# Reshaping a nanobody against a Klebsiella pneumoniae serine/threonine-protein kinase

The nanobody studied here covers a patch of strands, loops and helix on a serine/threonine-protein kinase from Klebsiella pneumoniae. This surface combines hydrophobic side chains with an exposed strand edge, whose backbone is available for hydrogen bonding.

Target sequence: METYLTGNFLNQYEDINTLNEYDRENGKPCLLEAAQNAKRVLIKFWPKDESKNNDIIEDLWRYEIRQLHRLKGLPGLGDYISSIVDSGKDERGFYLVLDADFRVPLSYIFKEKKTLSLNKEWIRNSRRIENRIKLWHNFIRIIKAIELLHSQGLLHRHLDKDSILTDPRSLDFDFQLTGFEWSLRVHAVSDKHNEYTSRDLKINKQYSFYLIGLI

Starting nanobody: QVQLVESGGGVVQAGGSLRLSCAASGSISSINVMAWYRQAPGNVRRLVAAINVASGSTNYEDSVRGRFTISRDNAENTVSLQMNSLKPEDTAIYYCNVKYNSRNLGVKVSSWGQGTQVTVSS

Backbone model:
């Protein structure tokens, strides 16, 4: 075996399907769904760029891993926030694996010309009151996730259609928050702790702008 | 990456015919299998027909055998599904699927098209 040694991180997974392509312009990783031992996972992959310094990509990847591990240990989080199950790197790039339980990002659902699943067709049509109620019940889960993050001194800062996961085939209200690579830890100091509380109110306003974008 | 565009869906009377087409583009030289799946309301996505690119071997769901024909054209990057003797039970969103070897990922992966609606009215 004259080779490259560690091999391909993806070789441990089966039934790999590409959900989103790598978007270098916006810093969005390649997104894959796959299986391991009958368990469905979501894999984020940031490819290395041979022509550039990959330190920024690696830093974002390491940062998200740290935040997900911290959050995974917190009581009361349940499934409001995506759960990390593995991470790694090889010669091709950086990998982050989530136990997403068949969830995909809203961005994937919205780019389909036809629905992926009729069970969540209502996401695309908010004119009906029944559909707005379903949407609101799902967004309450995101609000709870954000409240828990803020209680731990973490600001998400990048809430968009890629940060929200849902299973399009499920009837459940199952929106789940992810995408922590741009999040910010704030340190409490006496006066800055009061400023942090005020910034939480500002972030809730910013969150409302993202909700409008989904409509 | 391999991008897929489906076409040919629509509304047709029972007993009628439709032909679906799926054009693959991008890194197409590594495609191993081309297939059609369908998903009816409230059901899981199921295989309808598949064709192995190297051998030309085909495989069909029992309910469509003899009525549907999967074929690959001479360009080798387009797969079609000829659907004859259509029944209301064939109403579904039809998805093109390819399996290919990805150079960027170094493994075999799948790609899906966006889906095309087929509605068979009685």

All structures and binding outcomes below come from prediction, not from experiment. Residues are numbered sequentially along each chain, not by an antibody scheme.

The starting nanobody relies mostly on its third binding loop, CDR3. Its Leu105, Val107 and Val109 cover a nonpolar patch formed by target Leu10, Ile16, Leu32 and Phe45, while its Ser110 pairs with the strand edge. Each mutant is made from, and compared with, the best design so far.

## 1. Ser110Asp/Ser111Asp

With Ser110Asp/Ser111Asp, predicted binding is weaker. Binder Ser110 forms backbone hydrogen bonds with target Ile16 and Thr18, and Ser111 grazes target Asn17. The mutant has no reliable placement, perhaps because the new negative charges sit near the target's acidic Asp15 and Glu21.

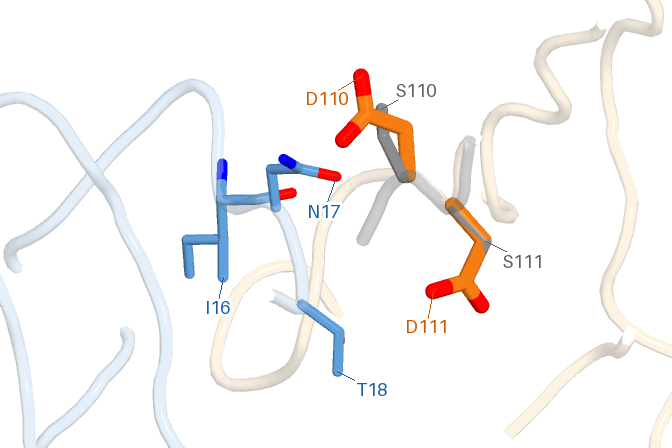
Ser110Asp/Ser111Asp overlaid on the earlier pose, with old side chains in gray, new ones in orange, and target Ile16, Asn17 and Thr18 in blue. Here and below, any dashes link polar atoms that lie close in one sampled model; the text follows the consensus of the predictions, so the two can differ.

## 2. Gly106Leu/Val109Ala

The calculation disfavors Gly106Leu/Val109Ala. Binder Gly106 lightly touches target Asn8 and Arg92, while Val109 rests on target Ile16. Leucine adds bulk and restricts the backbone, and alanine removes nonpolar surface. Either could explain why the mutant finds no convincing fit.

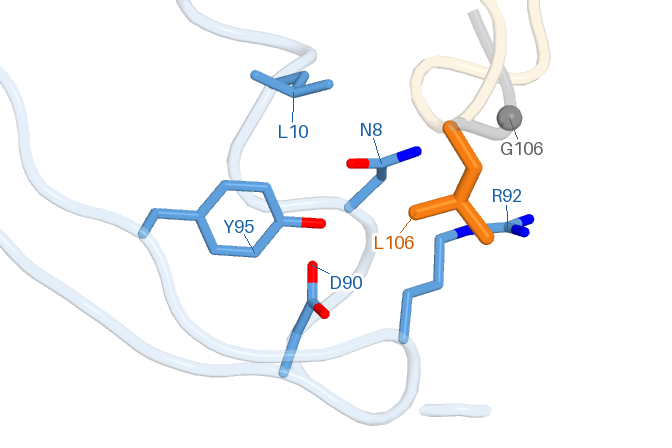
Gly106Leu overlaid on the earlier pose, near target Asn8, Leu10 and Arg92.

## 3. Leu105Phe/Gly106Thr

Leu105Phe/Gly106Thr reduces predicted binding. Binder Leu105 nestles among target Leu10, Leu32 and Phe45, and its backbone hydrogen-bonds to target Asn8. The mutant's position is uncertain. A rigid ring may fit this site poorly, or branched threonine may strain the loop.

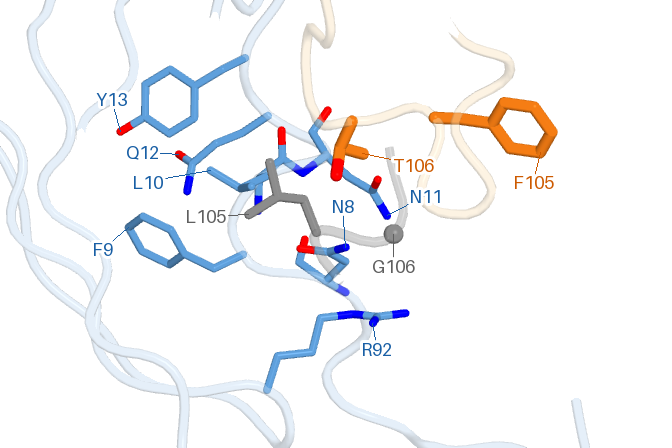
Leu105Phe/Gly106Thr superimposed on the earlier pose, beside target Asn8, Leu10 and Arg92.

## 4. Tyr100Val

Predicted binding is weaker after Tyr100Val. This CDR3 tyrosine only brushes target Thr18, yet with valine the nanobody cannot be placed reliably. The contacts do not explain the loss, though the ring might help shape the loop.

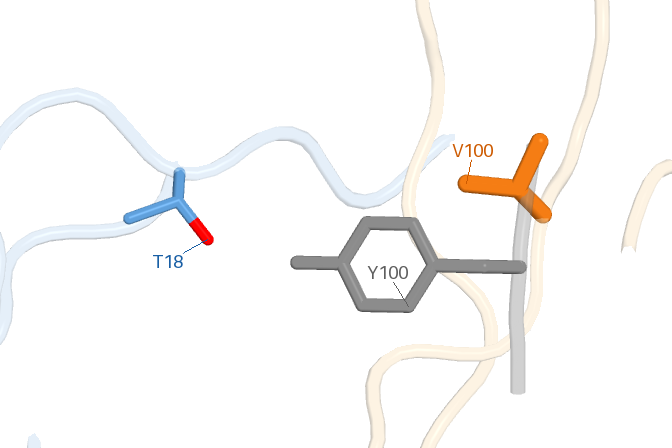
Tyr100Val beside target Thr18.

## 5. Val107Ser

Val107Ser is disfavored by the calculation. Binder Val107 lies against target Leu10 and Ile16, and the serine mutant has no well-defined binding mode. A small, polar side chain is probably a poor partner for these hydrocarbon groups.

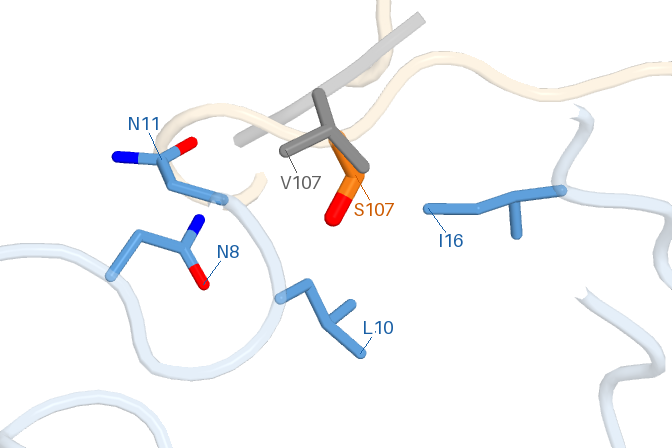
Val107Ser overlaid on the earlier pose, near target Leu10 and Ile16.

## 6. Arg103Lys/Asn104Phe

With Arg103Lys/Asn104Phe, predicted binding is stronger. Both original CDR3 residues hydrogen-bond through their backbones to target Arg92. Now Lys103 only skims that residue, while Phe104 settles against target Cys30, Phe45 and Pro47. The backbone of binder Gly106 also gains a hydrogen bond to target Asn8.

Covering more nonpolar surface plausibly outweighs the lost bonds, although the two replacements' contributions cannot be separated. Both are carried forward.

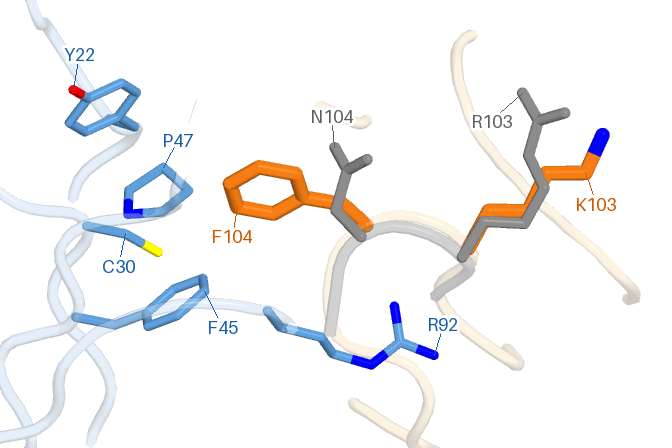
Arg103Lys/Asn104Phe with target Cys30, Phe45, Pro47 and Arg92.

## 7. Phe104Asp/Leu105Val

Phe104Asp/Leu105Val sharply reduces predicted binding. Binder Phe104 and Leu105 together cover the hydrophobic surface around target Phe45, and the mutant yields no credible complex. Aspartate would be costly to bury there, and the shorter valine may fail to reach target Leu10 and Leu32.

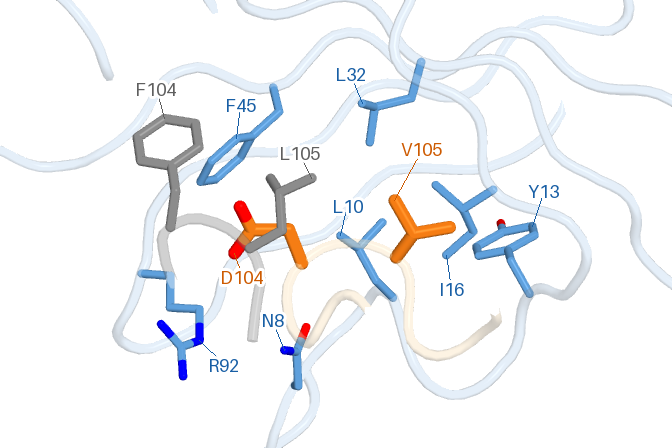
Phe104Asp/Leu105Val superimposed on the earlier pose, near target Leu10, Leu32 and Phe45.

## 8. Asn32Leu/Phe104Met

The calculation favors Asn32Leu/Phe104Met. Binder position 32, in CDR1, makes no lasting contact with the target before or after. Met104 meets target Cys30, Phe45 and Pro47, just as phenylalanine does, so the contacts alone do not explain the gain. Flexible methionine may follow the surface more closely, and Leu32 could act indirectly. This mutant becomes the best design so far.

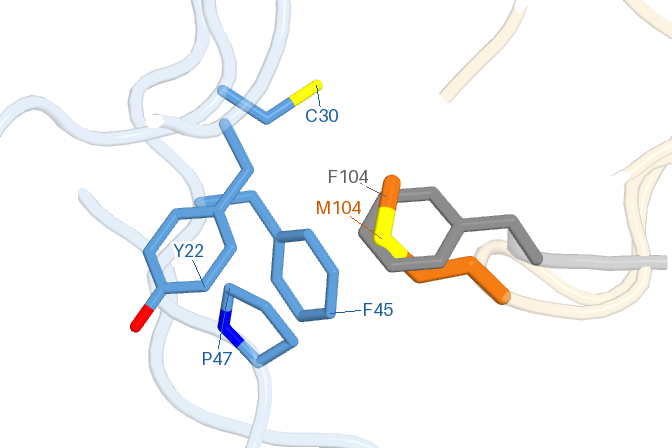
Phe104Met with target Tyr22, Cys30, Phe45 and Pro47.

## 9. Lys108Trp/Val109Tyr

Predicted binding is far weaker with Lys108Trp/Val109Tyr. Binder Lys108 hardly touches target Ile16, whereas Val109 sits against target Ile16 and Thr18. The mutant cannot be positioned with confidence, possibly because two large aromatic groups crowd the approach to the target strand.

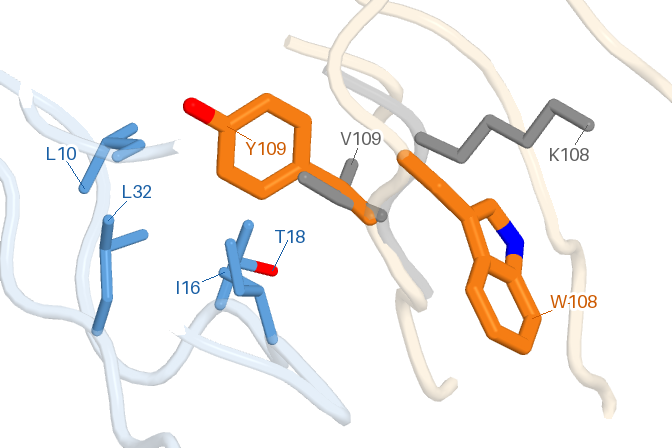
Lys108Trp/Val109Tyr overlaid on the earlier pose, with target Leu10, Ile16, Thr18 and Leu32.

## 10. Met104Glu/Leu105Trp

Met104Glu/Leu105Trp is strongly disfavored by the calculation. The nonpolar contacts around target Phase45 give way to an uncertain arrangement. As in mutant 7, a negative charge at binder position 104 accompanies a size change at 105, and either could be responsible.

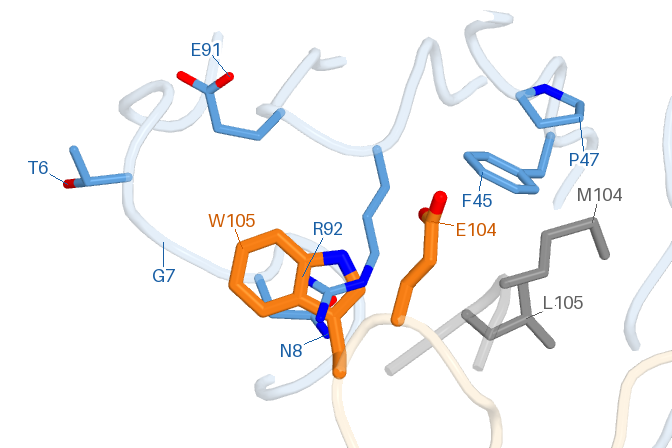
Met104Glu/Leu105Trp superimposed on the earlier pose, near target Asn8, Phe45, Pro47 and Arg92.

## 11. Tyr100Asn/Val107Ser

After Tyr100Asn/Val107Ser, predicted binding is greatly reduced. Binder Tyr100 grazes target Thr18 and Val107 leans on target Leu10, but the mutant has no dependable fit. Val107Ser is already unfavorable alone, so lost hydrophobic contact is a likely contributor. Removing the tyrosine may add to the cost.

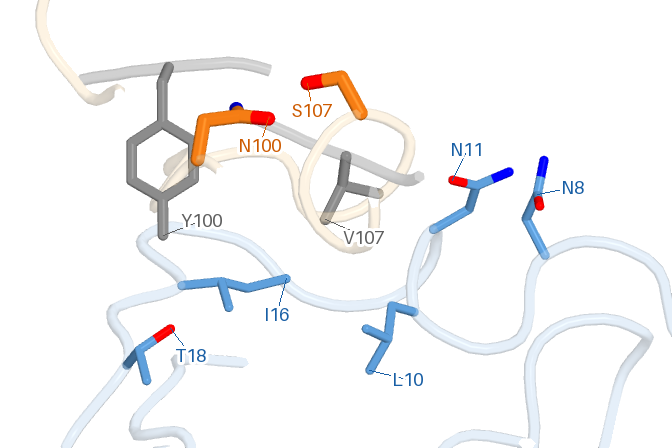
Tyr100Asn/Val107Ser with target Leu10, Ile16 and Thr18.

## 12. Gly106Gln/Val107Ser

Gly106Gln/Val107Ser makes predicted binding much weaker. Beforehand, the backbone of binder Gly106 bonds to target Asn8, and Val107 contacts target Leu10. Afterward, no clear binding mode emerges. Serine is again a suspect, although glutamine's share is unknown.

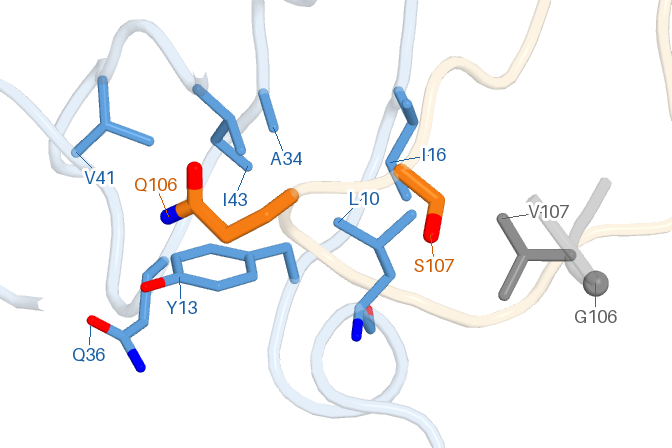
Gly106Gln/Val107Ser overlaid on the earlier pose, near target Leu10, Tyr13 and Ile16.

## 13. Met104Phe

Met104Phe reduces predicted binding. Both side chains touch target Cys30, Phe45 and Pro47, so the difference may lie in how closely they fit. Because binder Leu32 stays in place, this reversal isolates position 104: the calculation prefers methionine in this background. Whether Leu32 helps remains open.

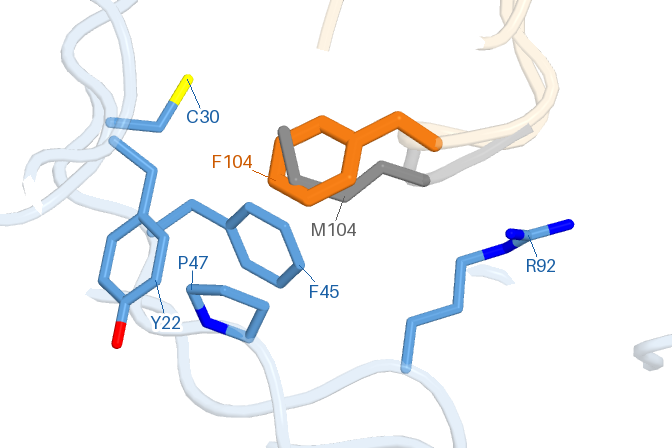
Met104Phe with target Cys30, Phe45 and Pro47.

## 14. Gly106Gln/Ser110Arg

The calculation disfavors Gly106Gln/Ser110Arg. Binder Gln106 keeps the backbone bond to target Asn8 and adds packing and a hydrogen bond with target Arg92. Arg110 forms a salt bridge with target Asp15 and still pairs with the backbone of target Ile16.

However, target Thr18 loses both its backbone pairing with binder position 110 and its hydrogen bond to binder Ser111. The new side-chain contacts apparently do not make up for a loosened strand edge.

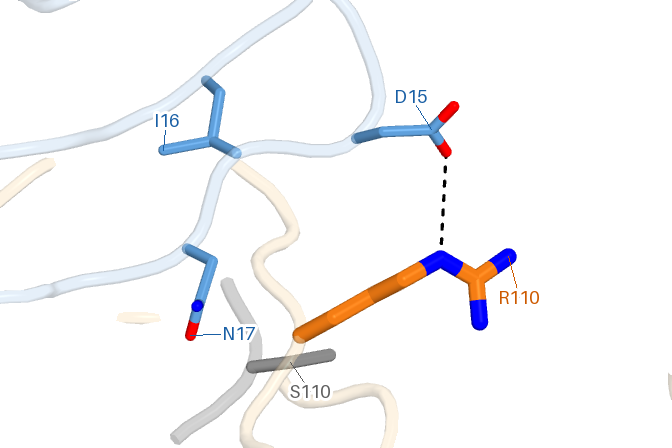
Ser110Arg with target Asp15, Ile16 and Asn17.

## 15. Ser110Asn

Ser110Asn improves predicted binding. Asparagine preserves the backbone pairing with target Ile16 and Thr18. It adds hydrogen bonds to target Asp15 and the Ile16 backbone, lies against target Asn17, and bonds further to Thr18 through its own backbone. Its short, neutral amide seems able to reach polar neighbors without disturbing the pairing. The replacement is kept.

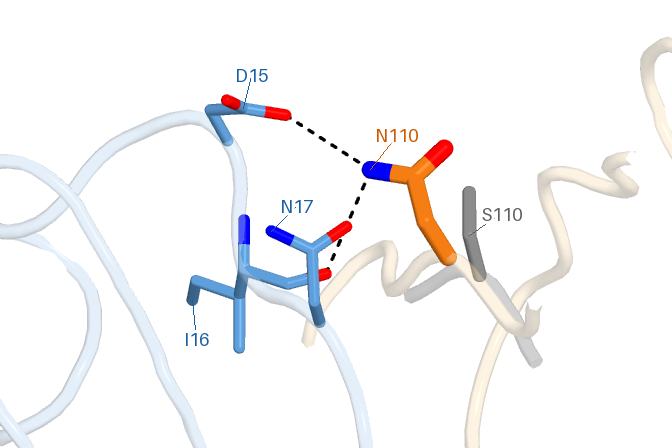
Ser110Asn with target Asp15, Ile16 and Asn17.

## 16. Asn110Tyr

With Asn110Tyr, predicted binding is far weaker. The backbone pairing with target Ile16 and Thr18 survives, and the ring rests on target Asp15. Asparagine's additional hydrogen bonds and its contact with target Asn17 disappear, suggesting that bulk is a poor substitute for well-placed polar groups here.

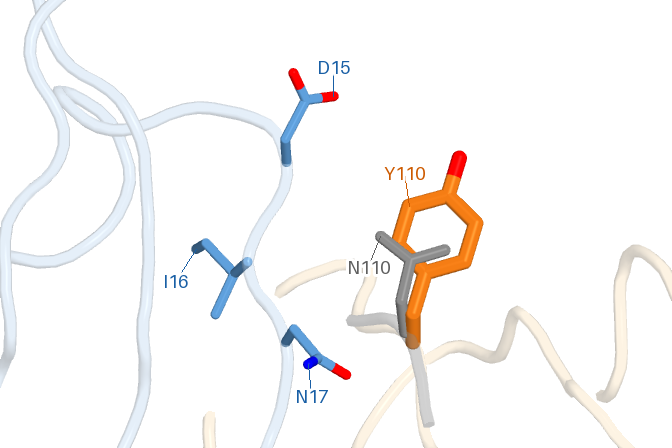
Asn110Tyr with target Asp15, Ile16 and Asn17.

## 17. Tyr100Val/Ser111Arg

Tyr100Val/Ser111Arg is disfavored by the calculation. Binder position 100 loses its faint contact with target Thr18, and Arg111 trades serine's hydrogen bond to Thr18 for a salt bridge with target Glu21.

Neighboring contacts change too. Binder Val109 no longer rests on target Thr18. Binder Asn110 gains a hydrogen bond to target Asn17, but loses its packing there and its side-chain bond to the target's Ile16 backbone. These shifts may outweigh the salt bridge, though Tyr100Val, unfavorable alone in mutant 4, could also account for the result.

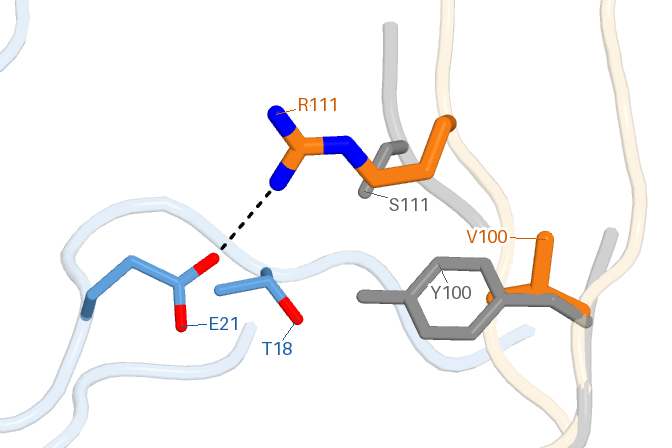
Tyr100Val/Ser111Arg with target Thr18 and Glu21.

## The resulting design

The best design overall is mutant 15, which carries Asn32Leu/Arg103Lys/Asn104Met/Ser110Asn relative to the start.

Final nanobody: QVQLVESGGGVVQAGGSLRLSCAASGSISSILVMAWYRQAPGNVRRLVAAINVASGSTNYEDSVRGRFTISRDNAENTVSLQMNSLKPEDTAIYYCNVKYNSKMLGVKVNSWGQGTQVTVSS

Its predicted binding is far stronger than the starting nanobody's, although confidence in the modelled interface is only moderate.

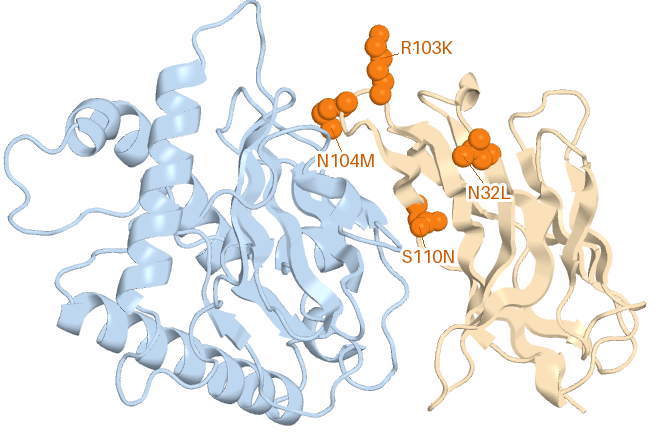
The final complex, with the target in pale blue, the binder in pale orange, and the side chains of Asn32Leu/Arg103Lys/Asn104Met/Ser110Asn as orange spheres.

## What this target wants from a binder

The predictions favor a CDR3 that covers the hydrophobic patch and then pairs with the adjoining strand. At binder position 104, they prefer a nonpolar side chain against target Cys30, Phe45 and Pro47, with methionine ahead of phenylalanine. They also favor keeping the aliphatic Leu105, Val107 and Val109, although only Val107 is tested alone.

At the strand edge, the preferred residue at binder position 110 is asparagine, which adds hydrogen bonds while preserving the pairing with target Ile16 and Thr18. Binder Tyr100, Gly106 and Ser111 are best retained, though the evidence for the last two comes from paired replacements. The separate value of Leu32 and Lys103 is unknown, as is that of the framework contacts with target Asn17, Glu21, Lys114 and Thr115.

The calculation disfavors serine at binder position 107 and tyrosine at 110, along with paired replacements that bring acidic residues to 104, 110 or 111, or large rings to 105, 108 or 109. Both mutants that gain a salt bridge lose contacts with target Thr18 and have weaker predicted binding, so a new interaction should be weighed against what it displaces.